# Substitutions in an antibody Fv against the cDENN domain of C119.16c

The target was the cDENN domain of the uncharacterized Schizosaccharomyces pombe protein C119.16c: LDHLGPAFYCLYKFALQRKRILLISSHDDQLYSIIDMIVRLSSIKRSSDASIPILLSDLHPFYSVGLANTSTLLDNDLEEGWIACTTDTVLLSKSSLYDLALYWPDNSFNANKYPQIFNSNSIRIKPSYDDLINFKGLSRYLSF

The starting Fv: VH: EVTLKESGPALVKPTQTLTLTCTFSGFSVSNYNFEIGWIRQPPGKALEWLANIEGDDEKSYNPSLKNRLTISKDTSKNQVVLTMTNMDPVDTATYYCARILRKVFAVWGQGTMVTVSS VL: DIQMTQSPSSLSASVGDRVTITCLASEDINDNLAWYQQKPGKAPKLLIYAADALKSGVPSRFSGSGSGTDYTLTISSLQPEDFATYYCQQHNYGLITFGGGTKVEIK

Co-folded model of the target and the binder:
């Protein structure tokens, strides 16, 4: 949570929606714990309630990816989402690849700075007021 | 096993309001990834997008029609409703609802023909 | 609004022919493009999304290509069941626009 700040709720919301999430940092191996946490938190057991669709899959973790992996990331099933990380900042401009990107420029992840948030058009956005309120509520219950 | 079906009047008079209902199975308005859209097709003409609604109640409308369209969902009935005001004979078309994934229309209903005439 | 210009508007081809259909976007749509097939009296069916990703269950003779503003649907060996109208659809910037359609008739 310390590396994410208000972006945590946006990340969690997109993970629940089974969207495609790209994390970008100069040392992407340090993002693996974030990936594992989000996959666990978004892992929703199916209810016996018949109104809940059977087709929801778990969020698929790809760990480190690069330009050579773009076809693999695009070929997944439409109902499936994924989360991956990369050191390759060129992937940020490839808007068809992801639904959400979080970018720590330079060495800002190691400096405990919050990421820049990019939408599915590679446009930088800011967390909403609702995202900030939801993050403060969640951080109290999750106690990282 | 996702299916969708449109229902509503086959005939509407000019100036009246059209109300269409989309019923569906295999997914729920309560799903985190819920998204449904409406598309129409005049006879012999191209497809035209009308509106989308997501599970968090985010809505998108075709800008050329947005003043005439309202999309809503009814969670108790697992339904989506589209209304279109001030109907005109040029609005005669087959109206479809469809399951949306990644902003593409992955599964379509069979469509319902709506004729607008006096 | 992003305009989609689809060509040709119609074509005739023989079984076994290679068929290509093009869509031109008025601006870069970053591979946010889908292709649909519609048979007479039926609803459209999704064939391809993300410009070149084949939907599960679609025959491998269908393929998509292109980038930026120029996109192509190819049928490598036309079959009798491919008689249909084909539409492209973009979804860049949260808005959705369809092309005008291409009617494929078998000679």

The modelled site took in target helix residues K13, L16, Q17, L73, L74, S93, S95 and S96, strand residue R20, and loop residues S51, N76 through E80, K94, S120 and N121. Numbering is sequential along each chain and follows no antibody scheme. All structures and binding effects here are computed predictions, not experimental findings.

## Light-chain N32D

Light-chain N32D was predicted to come out behind the starting Fv, which served as the first reference. The substitution put a negative charge in CDR-L1 with almost no change in size. Neither design could be placed reliably on the target, so no contact explained the loss, and the asparagine stayed.

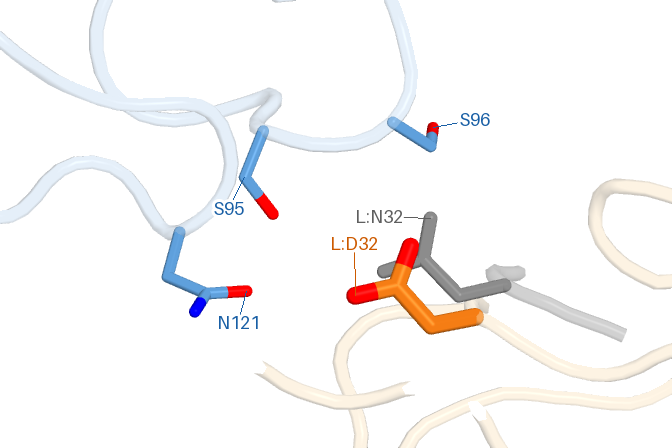
Light-chain N32D, with the old side chain in gray, the new one in orange, and target S95, S96 and N121 in blue. In every panel, a dashed line is a polar contact in that particular model; only those that persist from model to model count as bonds in the text.

## Heavy-chain D56E

Heavy-chain D56E gave a gain in predicted affinity and became the reference. The Fv now had a credible binding position, in which the CDR-H2 glutamate just grazed target K13 and Q17. Glutamate carries the same charge one methylene farther out, but such faint contacts did little to explain the gain.

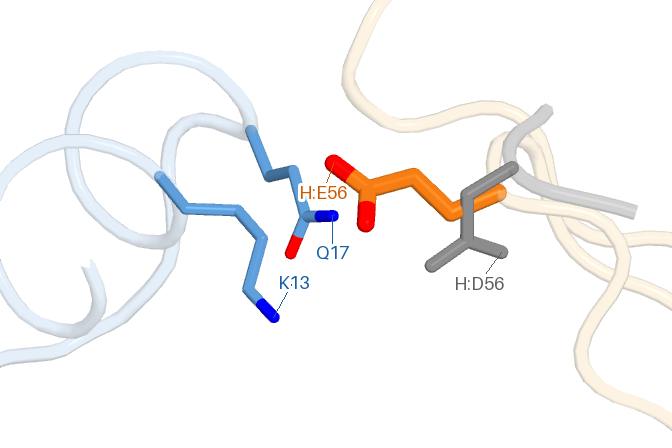
Heavy-chain D56E with target K13 and Q17.

## Heavy-chain R102Y

The prediction for heavy-chain R102Y was much weaker binding than the reference. Despite lying near the like charge of target R20, this CDR-H3 arginine had rested against R20 and L78 and hydrogen-bonded to target N76 and the backbones of D77 and E80. With tyrosine, the complex lost its defined arrangement. Probably a rigid ring with one hydroxyl could not replace the several donors of a guanidinium group.

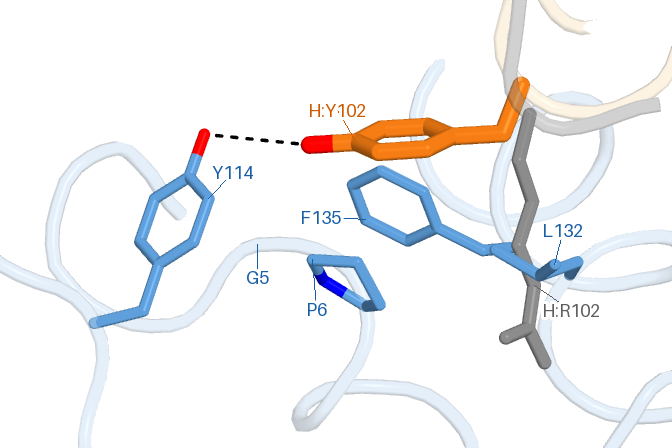
Heavy-chain R102Y, with the old binder laid onto the new pose, and target G5, P6, Y114, L132 and F135.

## Light-chain D31N

Introducing light-chain D31N sharply lowered modelled binding. The CDR-L1 aspartate had only brushed target S96, yet the amide version could not be placed with confidence. The charge may have mattered for loop shape or longer-range electrostatics, but the contacts did not show why.

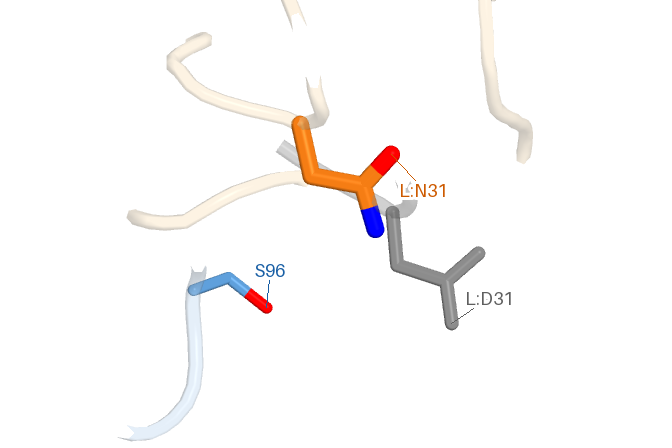
Light-chain D31N with target S96.

## Heavy-chain E35A

Under heavy-chain E35A, computed binding was far worse. The CDR-H1 glutamate had made no consistent target contact, but trimming it to alanine left the binding mode uncertain. A role in supporting the neighboring loops is one possible inference.

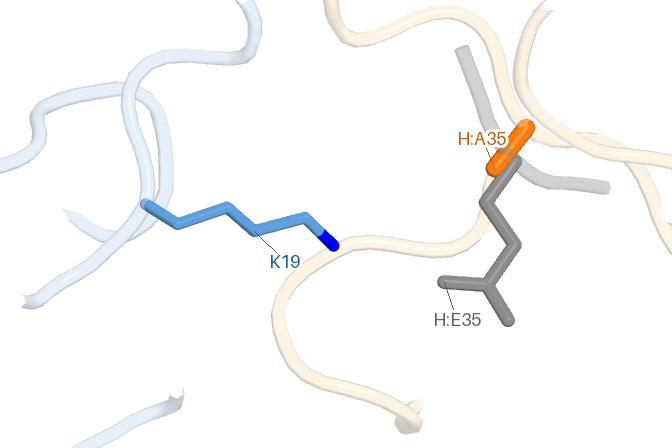
Heavy-chain E35A with target K19.

## Light-chain Y49A

With light-chain Y49A included, the Fv was predicted to underperform the reference badly. This framework tyrosine had hydrogen-bonded to the backbone of target L74 and lain against L78. Alanine has neither the hydroxyl nor the broad ring, which may be why no reliable complex emerged.

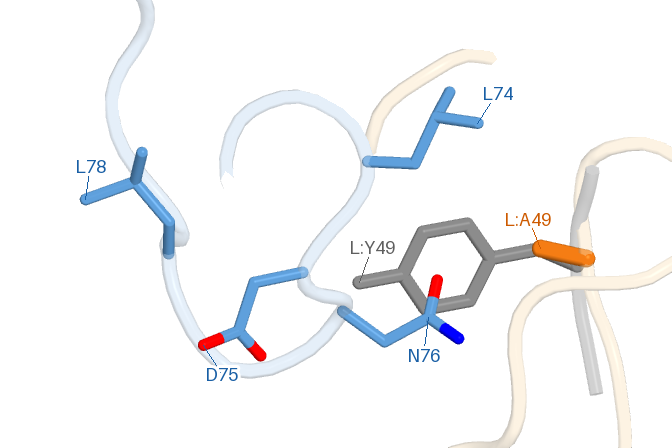
Light-chain Y49A with target L74, D75, N76 and L78.

## Light-chain N92F

Light-chain N92F came out ahead of the reference in the predictions. The CDR-L3 asparagine had merely skimmed target N121, whereas phenylalanine packed against it and added a hydrogen bond through its own backbone. Heavy-chain K103 also gained a hydrogen bond to the backbone of target S120, while light-chain Y93 lost its packing on N121. The larger side chain seemed to seat the Fv better on this loop, and it was carried forward with heavy-chain D56E.

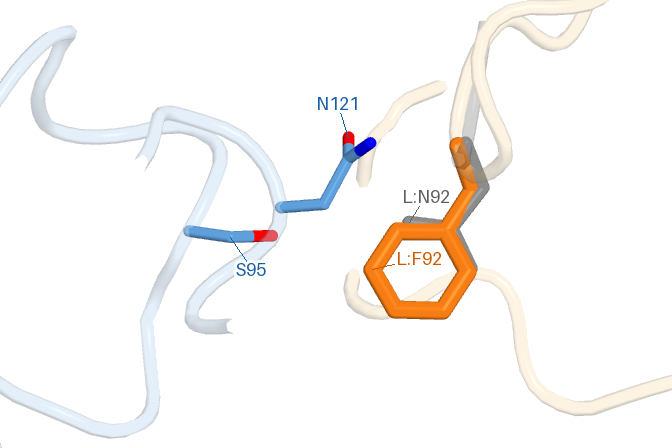
Light-chain N92F with target S95 and N121.

## Light-chain F92R

Light-chain F92R showed essentially no change in predicted affinity. Arginine made only glancing contact with target S95 and N121, and the bond from heavy-chain K103 to target S120 disappeared. In possible compensation, the light-chain Y93 backbone bonded to target N121, heavy-chain S30 packed against target I54, and heavy-chain Y32 bonded to the backbone of target R46. Phenylalanine was kept, although an aromatic ring did not appear essential.

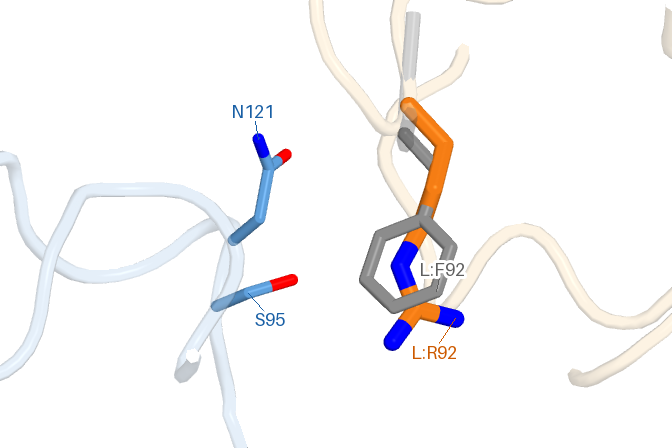
Light-chain F92R with target S95 and N121.

## Light-chain N30G

Light-chain N30G was expected to weaken binding greatly. The CDR-L1 asparagine had hydrogen-bonded to target S95 and the backbone of S93, and the glycine candidate had no dependable placement. Losing the amide was the likely cause, perhaps together with a floppier loop.

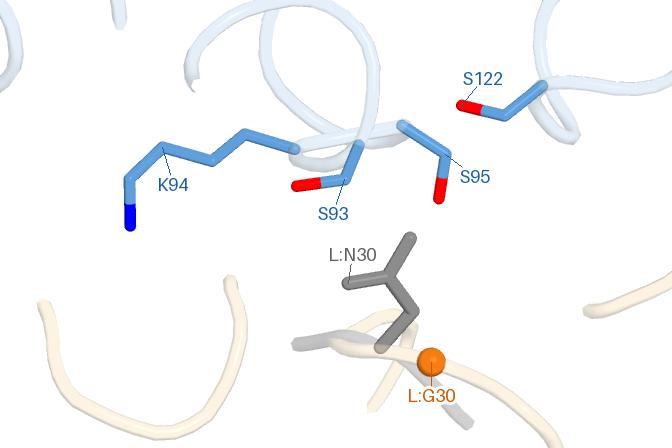
Light-chain N30G with target S93, K94, S95 and S122.

## Heavy-chain R99N

Introducing heavy-chain R99N cut predicted binding by a large margin. The CDR-H3 arginine had formed a salt bridge with target E79, while the shorter, neutral asparagine held no lasting contact. Heavy-chain N33 lost its hydrogen bond to E79 as well. New bonds from heavy-chain Y32 to the target R46 backbone and from heavy-chain E56 to target Q17 apparently could not compensate.

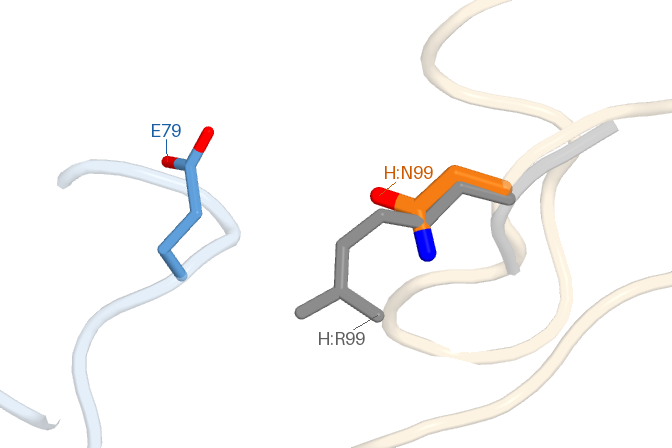
Heavy-chain R99N with target E79.

## Heavy-chain E56D

Under heavy-chain E56D, a reversion, modelled binding was about the same. Aspartate formed a salt bridge with target K13, which glutamate had only grazed. Elsewhere, heavy-chain Y32 shifted from target Q17 to I44, heavy-chain K103 approached the like charge of target R20, and the backbone bond to target N121 passed from light-chain F92 to Y93. Glutamate stayed, but its earlier advantage was not evident in this background.

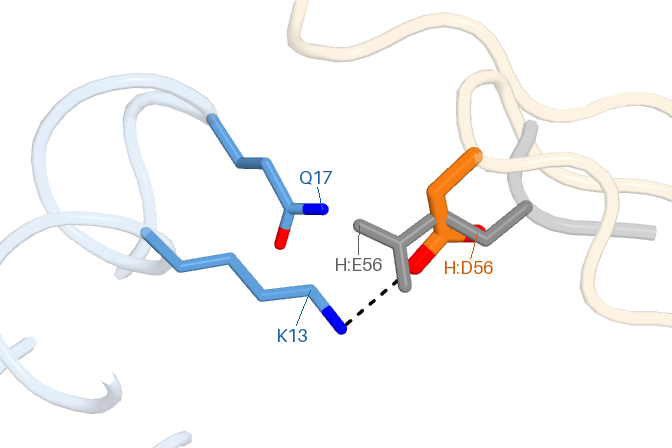
Heavy-chain E56D with target K13 and Q17.

## Heavy-chain L101M

The candidate carrying heavy-chain L101M was predicted to underperform the reference. Both side chains packed against target L78 and E79, but the hydrogen bonds from heavy-chain N33 to E79 and from light-chain F92 to target N121 were lost. CDR-H1 picked up contacts with target S51, I52 and P53. Branched leucine may have held the interface in register better than flexible methionine.

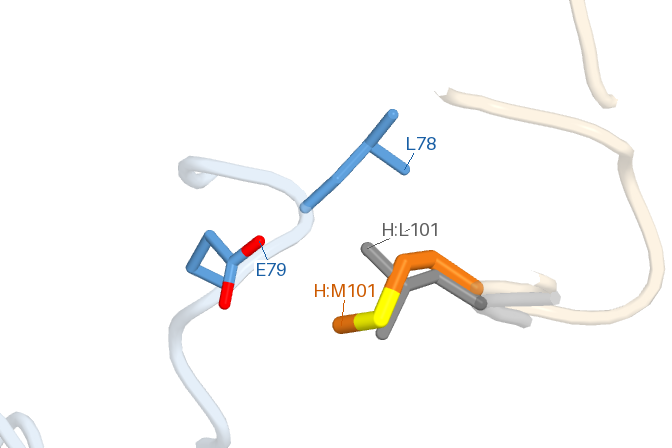
Heavy-chain L101M with target L78 and E79.

## Heavy-chain N33E

Heavy-chain N33E was computed to finish slightly behind the reference. Glutamate kept the packing on target Q17 and gave up the hydrogen bond to E79, instead touching R18 and bonding to S57. Other heavy-chain residues gained polar contacts with target Q17, K19 and L55, while light-chain F92 lost its hold on target N121. An acid is a poor partner for E79, and the new contacts seemed to repay only part of the cost.

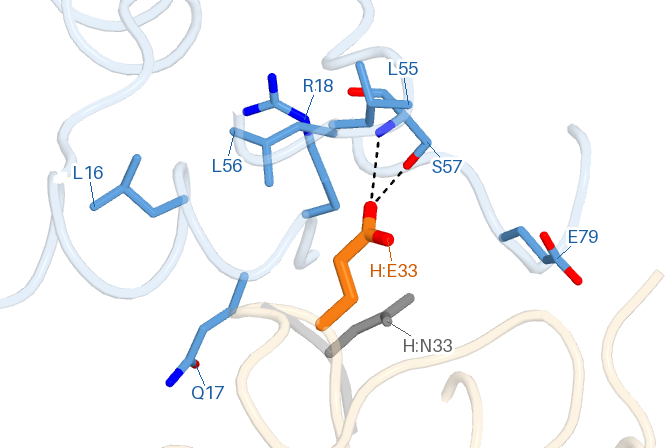
Heavy-chain N33E with target residues including Q17, R18, S57 and E79.

## Heavy-chain V104Y

Heavy-chain V104Y brought no real change in predicted affinity. Neither residue at this CDR-H3 position engaged the target steadily. Heavy-chain E56 gained a salt bridge with target K13 and packing on K13 and I133, perhaps offsetting the lost hydrogen bonds from heavy-chain N33 to target E79 and from light-chain F92 to target N121. Valine was retained.

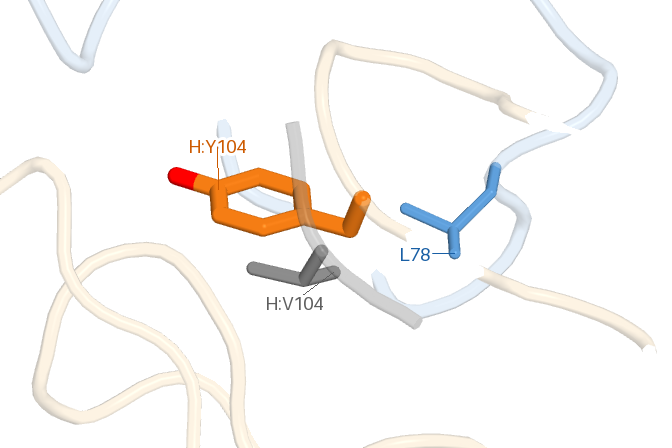
Heavy-chain V104Y with target L78.

## Heavy-chain Y32L

Heavy-chain Y32L was expected to strengthen binding, and it joined the reference. The CDR-H1 tyrosine had packed against target L16, Q17 and I54, and leucine kept only the first two. A compact aliphatic side chain may have fitted the helix more comfortably, though no new contact accounted for the gain.

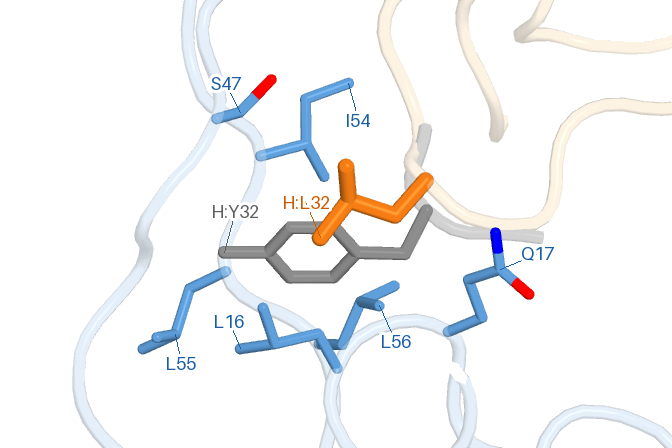
Heavy-chain Y32L with target residues including L16, Q17 and I54.

## Light-chain N32Y

Introducing light-chain N32Y lowered predicted binding steeply. The asparagine had hydrogen-bonded to target S95 and packed against S96, and with tyrosine the Fv had no well-defined position. The ring was probably too bulky for this close polar contact. Since the similarly sized aspartate had also lost in the starting background, the neutral amide itself may have mattered.

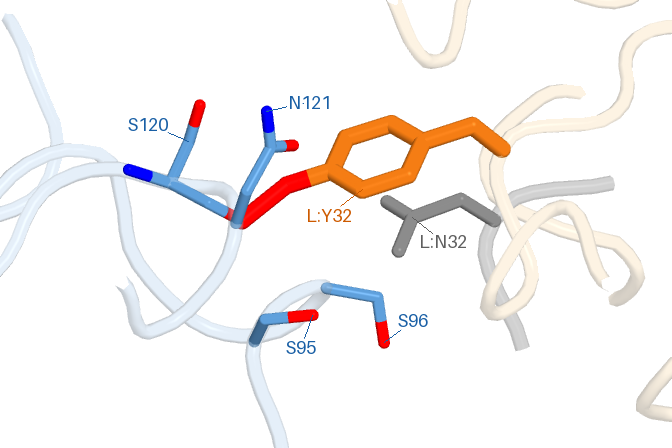
Light-chain N32Y with target S95, S96, S120 and N121.

## The final Fv and what the target favored

The best design combined heavy-chain Y32L+D56E with light-chain N92F: VH: EVTLKESGPALVKPTQTLTLTCTFSGFSVSNLNFEIGWIRQPPGKALEWLANIEGEDEKSYNPSLKNRLTISKDTSKNQVVLTMTNMDPVDTATYYCARILRKVFAVWGQGTMVTVSS VL: DIQMTQSPSSLSASVGDRVTITCLASEDINDNLAWYQQKPGKAPKLLIYAADALKSGVPSRFSGSGSGTDYTLTISSLQPEDFATYYCQQHFYGLITFGGGTKVEIK

Its predicted binding was far better than that of the start, and its interface was modelled with moderate confidence.

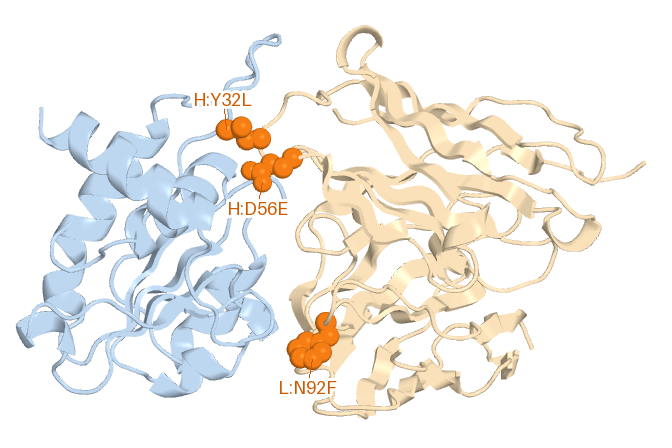
The whole final complex, with the target in pale blue, the binder in pale orange, and side chains that differ from the start as orange spheres.

The predictions favored a CDR-H3 built around the target's N76 to E80 loop: heavy-chain R99 for the salt bridge to E79, L101 for packing, and R102 for multiple hydrogen bonds. In CDR-H1, they preferred leucine at heavy-chain 32, against target L16 and Q17, and narrowly preferred asparagine at 33, bonded to target E79.

On the light chain, they favored neutral amides at 30 and 32 facing target S93, S95 and S96, and tyrosine at 49 against target L74 and L78. Near target N121, phenylalanine at light-chain 92 beat asparagine, and arginine did about as well as phenylalanine. Once that phenylalanine was present, heavy-chain 56 accepted either acid, and heavy-chain 104 accepted valine or tyrosine.

The predictions argued against replacing either CDR-H3 arginine, putting methionine at heavy-chain 101, truncating light-chain N30 or Y49, and adding bulk or negative charge at light-chain 32. They also favored keeping the acids at light-chain 31 and heavy-chain 35, even though those made little or no direct contact with the target.